The site on YmaF from Sporomusaceae poses a mixed chemical problem: its strands and neighboring loops present hydrophobic side chains, acidic groups and exposed backbone, so a nanobody has to cover greasy surface without stranding polar atoms. All structures here are models, and the effects on binding are computed estimates that no experiment has tested.

Target: MSEEQERKPGHEDNEGRRGVHVHGYNTLTEVADEHQHVIMGVSAPARLAEGSHIHRVRGRTSFHVDHWHWYDVLSGPAVAMPGGQHIHYFAGETSFDDNHTHDYSGVLGLSPDVMDDDCDDDKYYMMKPKYPKRD

Starting nanobody: QVQLQESGGGLVQPGGSLRLSCAASGDTVKIFIEGWYRQSPGKQRELVATILINGRIIHVYSVKGRFTISRENAKNAWYLQMNSLKPEDTGVYYCHAILPGSKESWGQGTQVTVSS

Here is the predicted structure of the unmutated complex.
């Protein structure tokens, strides 16, 4: 039983869209123990941090080589992108499972596919997720 | 503390090329994200290109095909090859790193001027 009760950011402020938005993410861990995992999902809603906002990024990696890892980090602050979009970076180390960990970093991003109305040149190749079997 | 130092900026004609270098020194720790940003006069600093720890490269659309980011992990160095430069590429270019514990480090900046 691990439900975490997060405070809602200022949902009644003049910029309520900032307080309720999320980001998708998709990255590969660094190779460790001769394999890697996919880290993908949707961030938690924004939390106000002085001068900006951040998001919690948590979940399980893809199931590969008969295991998965947990990850749970806070992103960095918003990084401005052209066209009024933004991203966040996240980085960390997975849980220790199967006698190893993986380092990872990634981007919380709406931006690579919406810069203006000229997003038909989507150059991000998003890997299709492979969800592991539940144990 | 990790210090970052840019080099390779300068004045170049439109259509020309420059190669920027960033060297990290000080407490040598693993770098999780390497990046390049730029700031044009009167504008906010904007991302140009990033390398994630797994080697994935992210760059903004306006430089795609013209700029190439690369790194040499053994030297704690990374580079921005800028080809087919345009006047709108003029600005101060900063290298950036994300370190363990989500700590950030920034270079002091190097001027790139693209003018005929």
């Amino acid at each position: 039983m691990s439900e975490e009760q997060e405070r809602k950011p200022g949902h009644e402020d003049n910029e309520g869209r900032r307080g309720v938005h999320v980001h998708g993410y998709n990255t590969l861990t660094e190779v460790a123990d001769e394999h890697q995992h996919v880290i993908m999902g949707v961030s938690a809603p924004a939390r106000l941090a002085e001068g900006s906002h951040i998001h919690r990024v948590r979940g399980r990696t893809s199931f590969h080589v008969d295991h998965w890892h947990w990850y749970d980090v806070l992103s960095g602050p918003a990084v401005a992108m052209p066209g009024g979009q933004h991203i966040h970076y996240f980085a960390g180390e997975t849980s220790f499972d199967d006698n190893h960990t993986h380092d990872y970093s990634g981007v919380l991003g709406l931006s690579p596919d919406v810069m203006d109305d000229d997003c038909d040149d989507d150059k991000y190749y998003m890997m299709k997720p492979k969800y592991p079997k539940r144990d | 503390q990790v210090q970052l130092q840019e080099s390779g900026g300068g004045l170049v004609q439109p259509g020309g090329s420059l190669r920027l270098s960033c060297a990290a020194s000080g407490d040598t720790v693993k770098i999780f994200i390497e990046g390049w940003y730029r700031q044009s006069p009167g504008k906010q600093r904007e991302l140009v290109a990033t390398i994630l720890i797994n080697g994935r490269i992210i760059h903004v659309y306006s430089v795609k095909g013209r700029f190439t980011i690369s790194r040499e992990n053994a030297k704690n160095a990374w580079y921005l090859q800028m080809n087919s430069l345009k006047p709108e590429d003029t600005g101060v270019y900063y290298c950036h790193a994300i370190l363990p514990g989500s700590k950030e480090s920034w270079g002091q900046g190097t001027q790139v001027t693209v003018s005929s």

Numbering is sequential along each chain and follows no antibody scheme. Every change is made in the nanobody, and each variant is compared with the parent sequence, the best design up to that point.

## Variant 1

Arg56 to Leu replaces a CDR2 residue that hydrogen-bonds to the backbone of target Asn26. The variant is a poorer predicted binder. Leucine finds no stable partner, probably because it lacks arginine's reach and donor groups, although nanobody Glu104 gains contact with target Pro77.

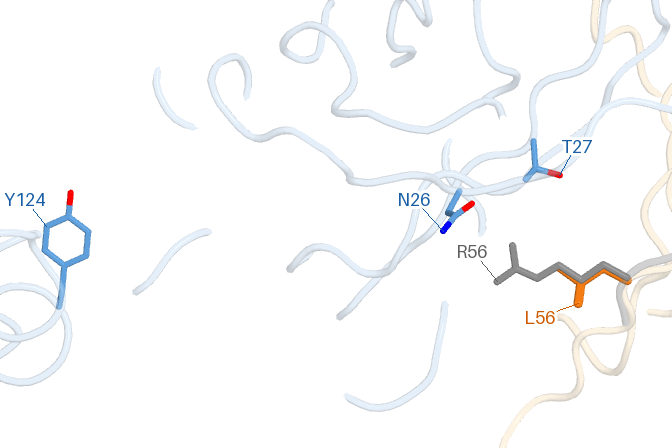
Arg56 to Leu near target Asn26 and Thr27, with the old side chain gray, the new one orange and target residues blue. Here and below, any dashes link polar atoms that lie close in one sampled model; the text follows the consensus of the predictions, so the two can differ.

## Variant 2

Phe32 in CDR1 lies against target Ala91, Gly92 and Asp103, and its backbone bonds to target Ser105. Changing Phe32 to Ile is predicted to impair binding severely. No reliable pose emerges; a branched side chain may be unable to replace a flat ring over such small residues.

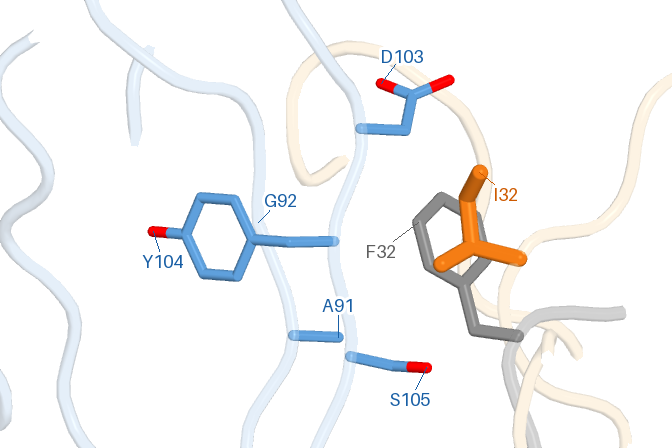
Phe32 to Ile beside target Ala91, Gly92, Asp103 and Ser105.

## Variant 3

Asn54 to Ser shortens a CDR2 residue that hydrogen-bonds to target Thr27 and the Leu28 backbone while resting on Leu28. This is predicted to be deleterious. Serine still touches Leu28 but loses the hydrogen bonds, apparently with nothing to compensate.

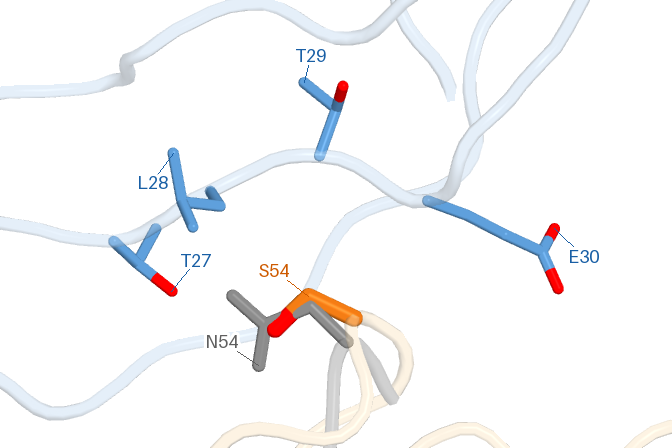
Asn54 to Ser beside target Thr27 and Leu28.

## Variant 4

Asn54 to Thr alters the same position, together with Ile98 to Val in CDR3, where isoleucine only grazes target Tyr89. The result is a better predicted binder and becomes the parent sequence. Thr54 keeps only the Leu28 contact, but Val98 settles against Tyr89, and nanobody Gly101 and Ser102 form backbone hydrogen bonds with target Ala91. Better seating of CDR3 may outweigh the lost asparagine bonds, though neither change can be credited alone.

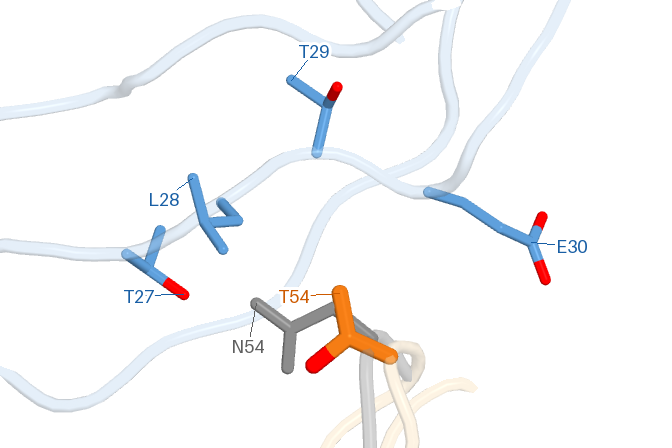
Asn54 to Thr beside target Thr27 and Leu28.

## Variant 5

Gly101 to Asn and Ser102 to Asp alter the CDR3 residues paired with target Ala91; the serine also bonds to the backbone of target Leu74 and touches Ser75. The variant is expected to be a much weaker binder. The pose shifts, Asn101 has no lasting contact and Asp102 just brushes Leu74, suggesting that the backbone pairing cannot accommodate this combination.

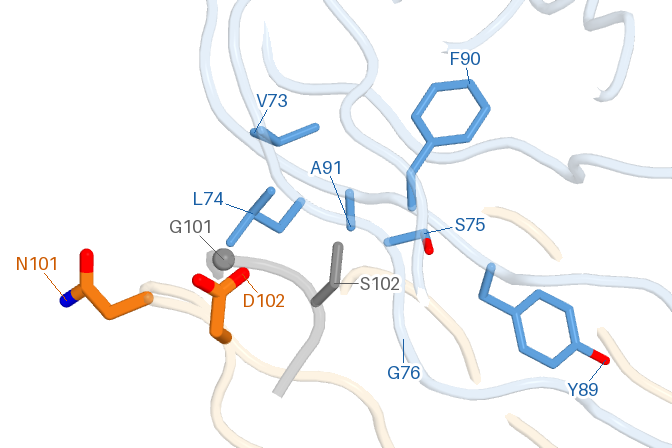
Gly101 to Asn and Ser102 to Asp near target Leu74, Ser75 and Ala91.

## Variant 6

Pro100 to Arg replaces a CDR3 residue that scarcely reaches target Ala91. The change is predicted to improve binding and is carried forward. Arginine forms a salt bridge with target Glu93, plausibly putting an idle position to use. Nanobody Arg56 loses its bond to Asn26, so that bond appears dispensable here.

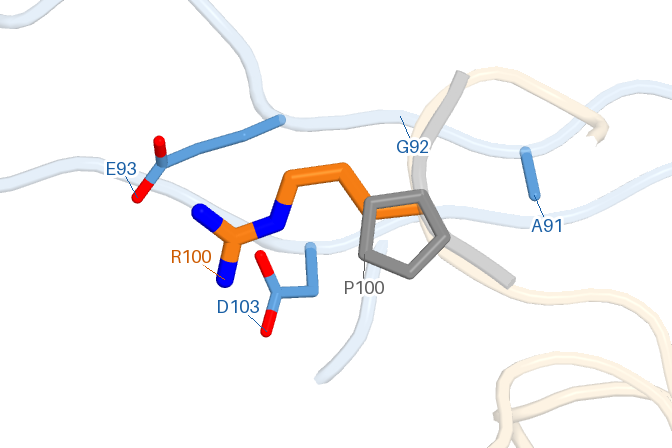
Pro100 to Arg near target Ala91, Glu93 and Asp103.

## Variant 7

Gly101 to Pro changes a residue whose backbone pairs with target Ala91. This gives a poorer predicted binder. Proline touches target Gly92, but the pairing disappears, as do the Arg100 salt bridge and Val98's contact with Tyr89. Its rigid ring and missing amide hydrogen probably disturb the loop.

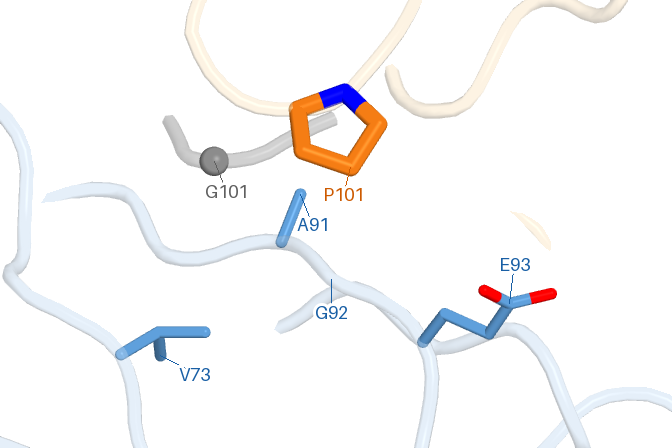
Gly101 to Pro beside target Ala91 and Gly92.

## Variant 8

Phe32 to Glu puts a charge in place of the ring covering target Ala91, Gly92 and Asp103. It is predicted to be strongly deleterious. The modeled complex is unreliable, as with isoleucine, which points to loss of the ring; repulsion from Asp103 may add to it.

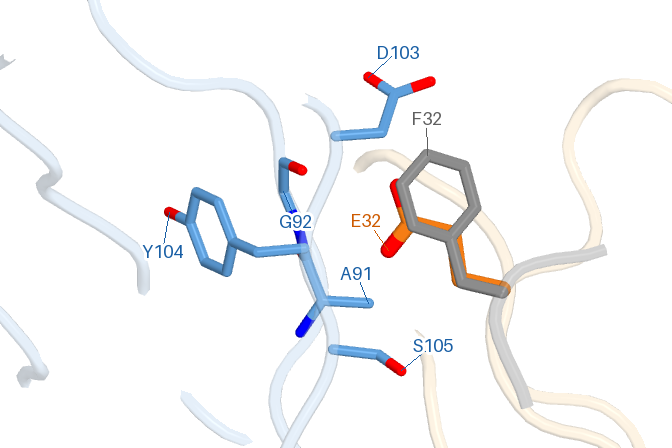
Phe32 to Glu, overlaid on the parent pose, near target Ala91, Gly92 and Asp103.

## Variant 9

Ile33 to Tyr enlarges a CDR1 residue resting on target Tyr89 and Ser105, while Arg100 to Leu removes the partner of target Glu93. Together they are predicted to impair binding greatly. No dependable pose remains. Crowding at position 33 and loss of charge at 100 are both plausible, but cannot be separated.

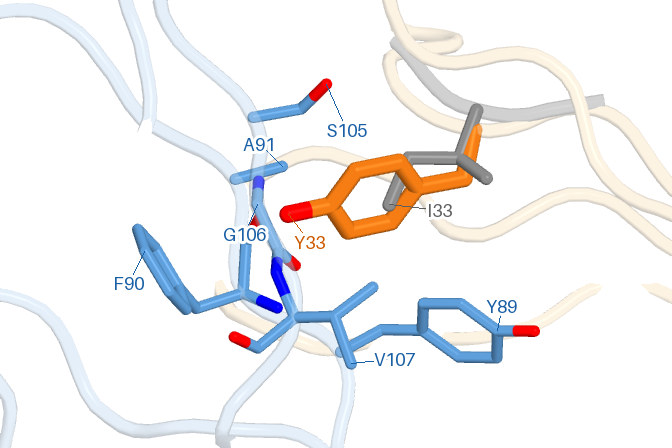
Ile33 to Tyr, overlaid on the parent pose, near target Tyr89 and Ser105.

## Variant 10

Ser102 to Pro replaces the residue that bonds to the backbone of target Leu74 and Ala91. The variant is expected to be a weaker binder. Proline only skims target Leu74, Ser75 and Gly76, likely because it offers neither a hydroxyl nor an amide hydrogen.

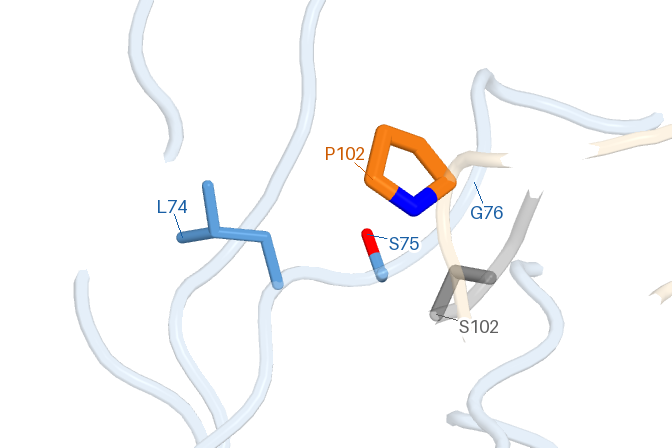
Ser102 to Pro near target Leu74, Ser75 and Gly76, with the parent overlaid on the new pose.

## Variant 11

Arg100 to Gly removes the side chain bridging to target Glu93. This is predicted to be deleterious. Glycine hardly touches target Ala91, and some framework contacts with Tyr89 and Met81 also lapse. Since glycine and proline both fall short, arginine's benefit probably comes from its charge and reach.

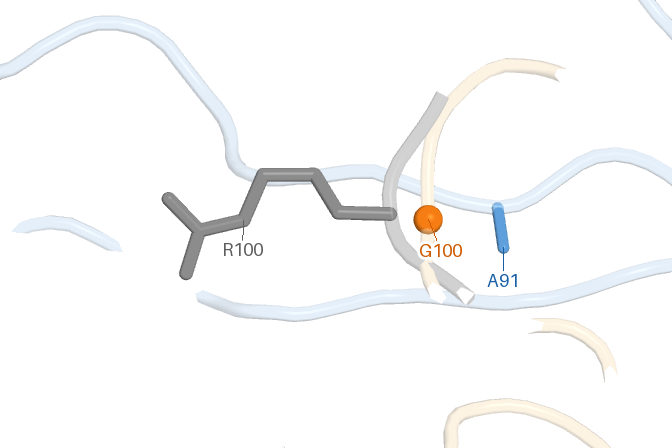
Arg100 to Gly near target Ala91, with the parent overlaid on the new pose.

## Variant 12

Ile53 in CDR2 contacts target Glu30, Asp103, Tyr104 and Ser105, bonding to the last through its backbone. Changing Ile53 to Arg is predicted to be neutral, and the parent stays. Arginine forms a salt bridge with Glu30 but gives up the other contacts, while nanobody Lys30 loses its bridges to Glu30 and Asp103. One cation seems merely to displace another.

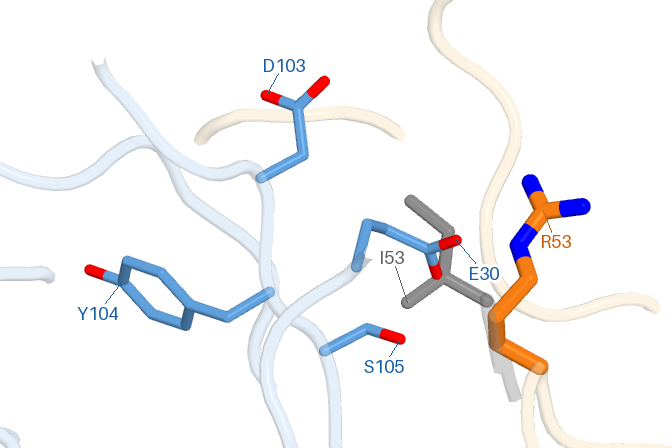
Ile53 to Arg near target Glu30, Asp103, Tyr104 and Ser105.

## Variant 13

Ser102 to Asp, this time alone, replaces the hydroxyl-bearing residue bonded to target Leu74 and Ala91. The variant is a poorer predicted binder. Aspartate makes only glancing contact, and Gly101 also loses its pairing with Ala91. A carboxylate cannot donate to backbone carbonyls, which may explain the loss.

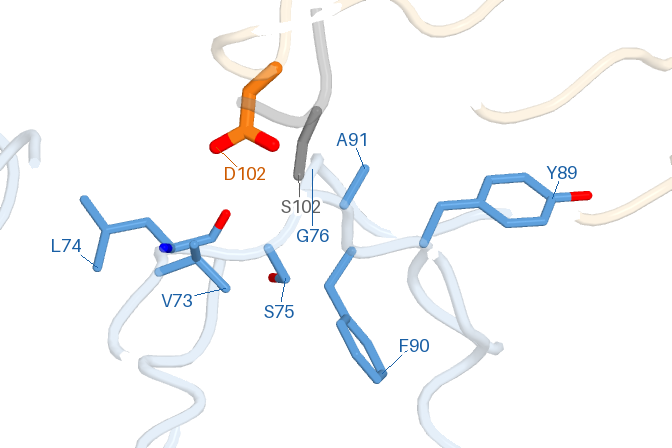
Ser102 to Asp near target Leu74, Ser75 and Ala91.

## Variant 14

Leu52 to Pro alters a CDR2 residue lying on target Gly106, and Gly101 to Lys adds a side chain where the backbone pairs with target Ala91. The combination is predicted to impair binding. Lys101 preserves the pairing, whereas Pro52 has no persistent contact and Phe32 loses its bond to target Ser105. This casts suspicion on the proline without isolating it.

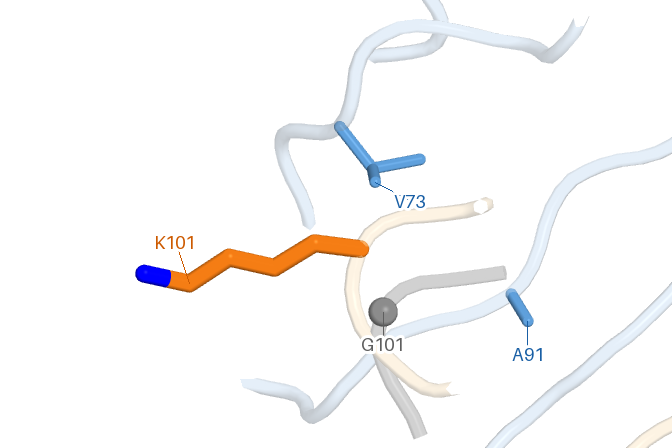
Gly101 to Lys near target Val73 and Ala91.

## Variant 15

Val98 to Ala trims the side chain resting on target Tyr89. A much weaker binder is expected. The model yields no trustworthy pose. Alanine may be too small to support CDR3 against the ring, whereas both valine and isoleucine allow a docked complex.

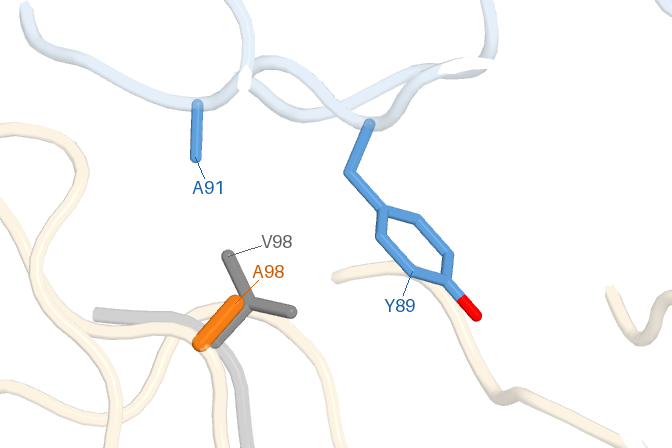
Val98 to Ala beside target Tyr89 and Ala91.

## Variant 16

Ile53 to Leu reshapes the residue against target Glu30 and Asp103 through Ser105, and Ile58 to Trp enlarges a CDR2 residue on target Val107. Predicted binding is essentially unchanged, so neither is kept. Leu53 retains most contacts, Trp58 meets target Met81, and the framework gains contacts with target Tyr131 and Pro132 while losing others with Tyr89 and Met81. The exchanges appear to cancel.

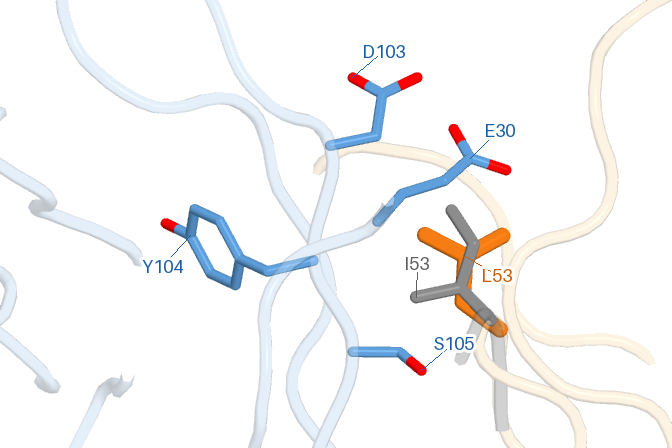
Ile53 to Leu near target Glu30, Asp103, Tyr104 and Ser105.

## Variant 17

Thr50 to Ser removes a methyl group from a CDR2 residue that presses on target Tyr89. The change is predicted to be beneficial and is retained. Serine hydrogen-bonds to Tyr89 as nanobody Tyr37 stops doing so, while nanobody Leu47 moves from target Met81 to Val79 and Leu52 reaches target Val107. The smaller side chain may let this face settle more closely.

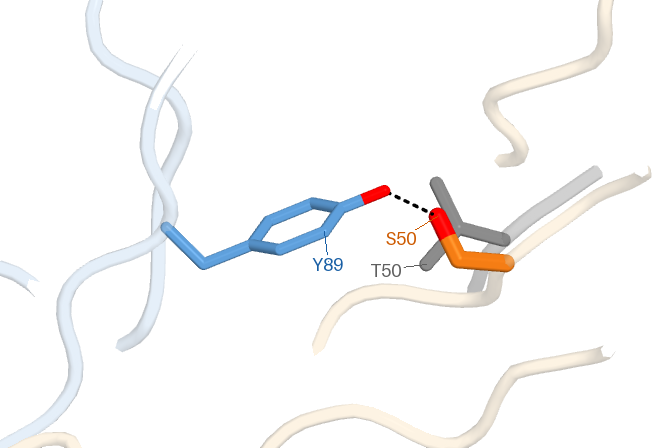
Thr50 to Ser beside target Tyr89.

## What the target favors

The best design overall carries Thr50 to Ser, Asn54 to Thr, Ile98 to Val and Pro100 to Arg. It is a far better predicted binder than the starting nanobody, with a confidently modeled interface.

Final nanobody: QVQLQESGGGLVQPGGSLRLSCAASGDTVKIFIEGWYRQSPGKQRELVASILITGRIIHVYSVKGRFTISRENAKNAWYLQMNSLKPEDTGVYYCHAVLRGSKESWGQGTQVTVSS

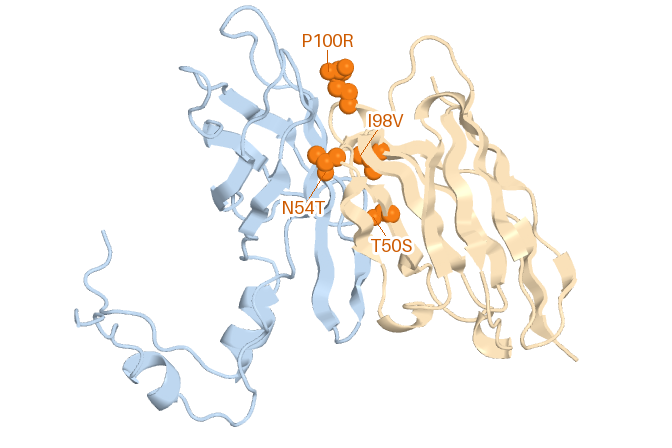
The final complex, with the target pale blue, the nanobody pale orange and side chains that differ from the start as orange spheres.

The predictions favor an aromatic ring at nanobody position 32, over target Ala91 and Gly92. Around target Tyr89 they favor medium-sized aliphatic residues at 33, 52 and 98, with a small hydroxyl at 50; the evidence at 33 and 52 comes only from paired changes. CDR3 does best with Gly101 and Ser102 bonded to the target backbone around Ala91 and Leu74. The acidic patch of Glu30, Glu93 and Asp103 suits the nanobody's Lys30 and Arg100, while a further cation at 53, a fairly tolerant position, adds nothing.

The models argue against isoleucine or glutamate at 32, alanine at 98, glycine at 100, proline at 101 or 102, and aspartate at 102. In the starting design, leucine at 56 and serine at 54 are also disfavored.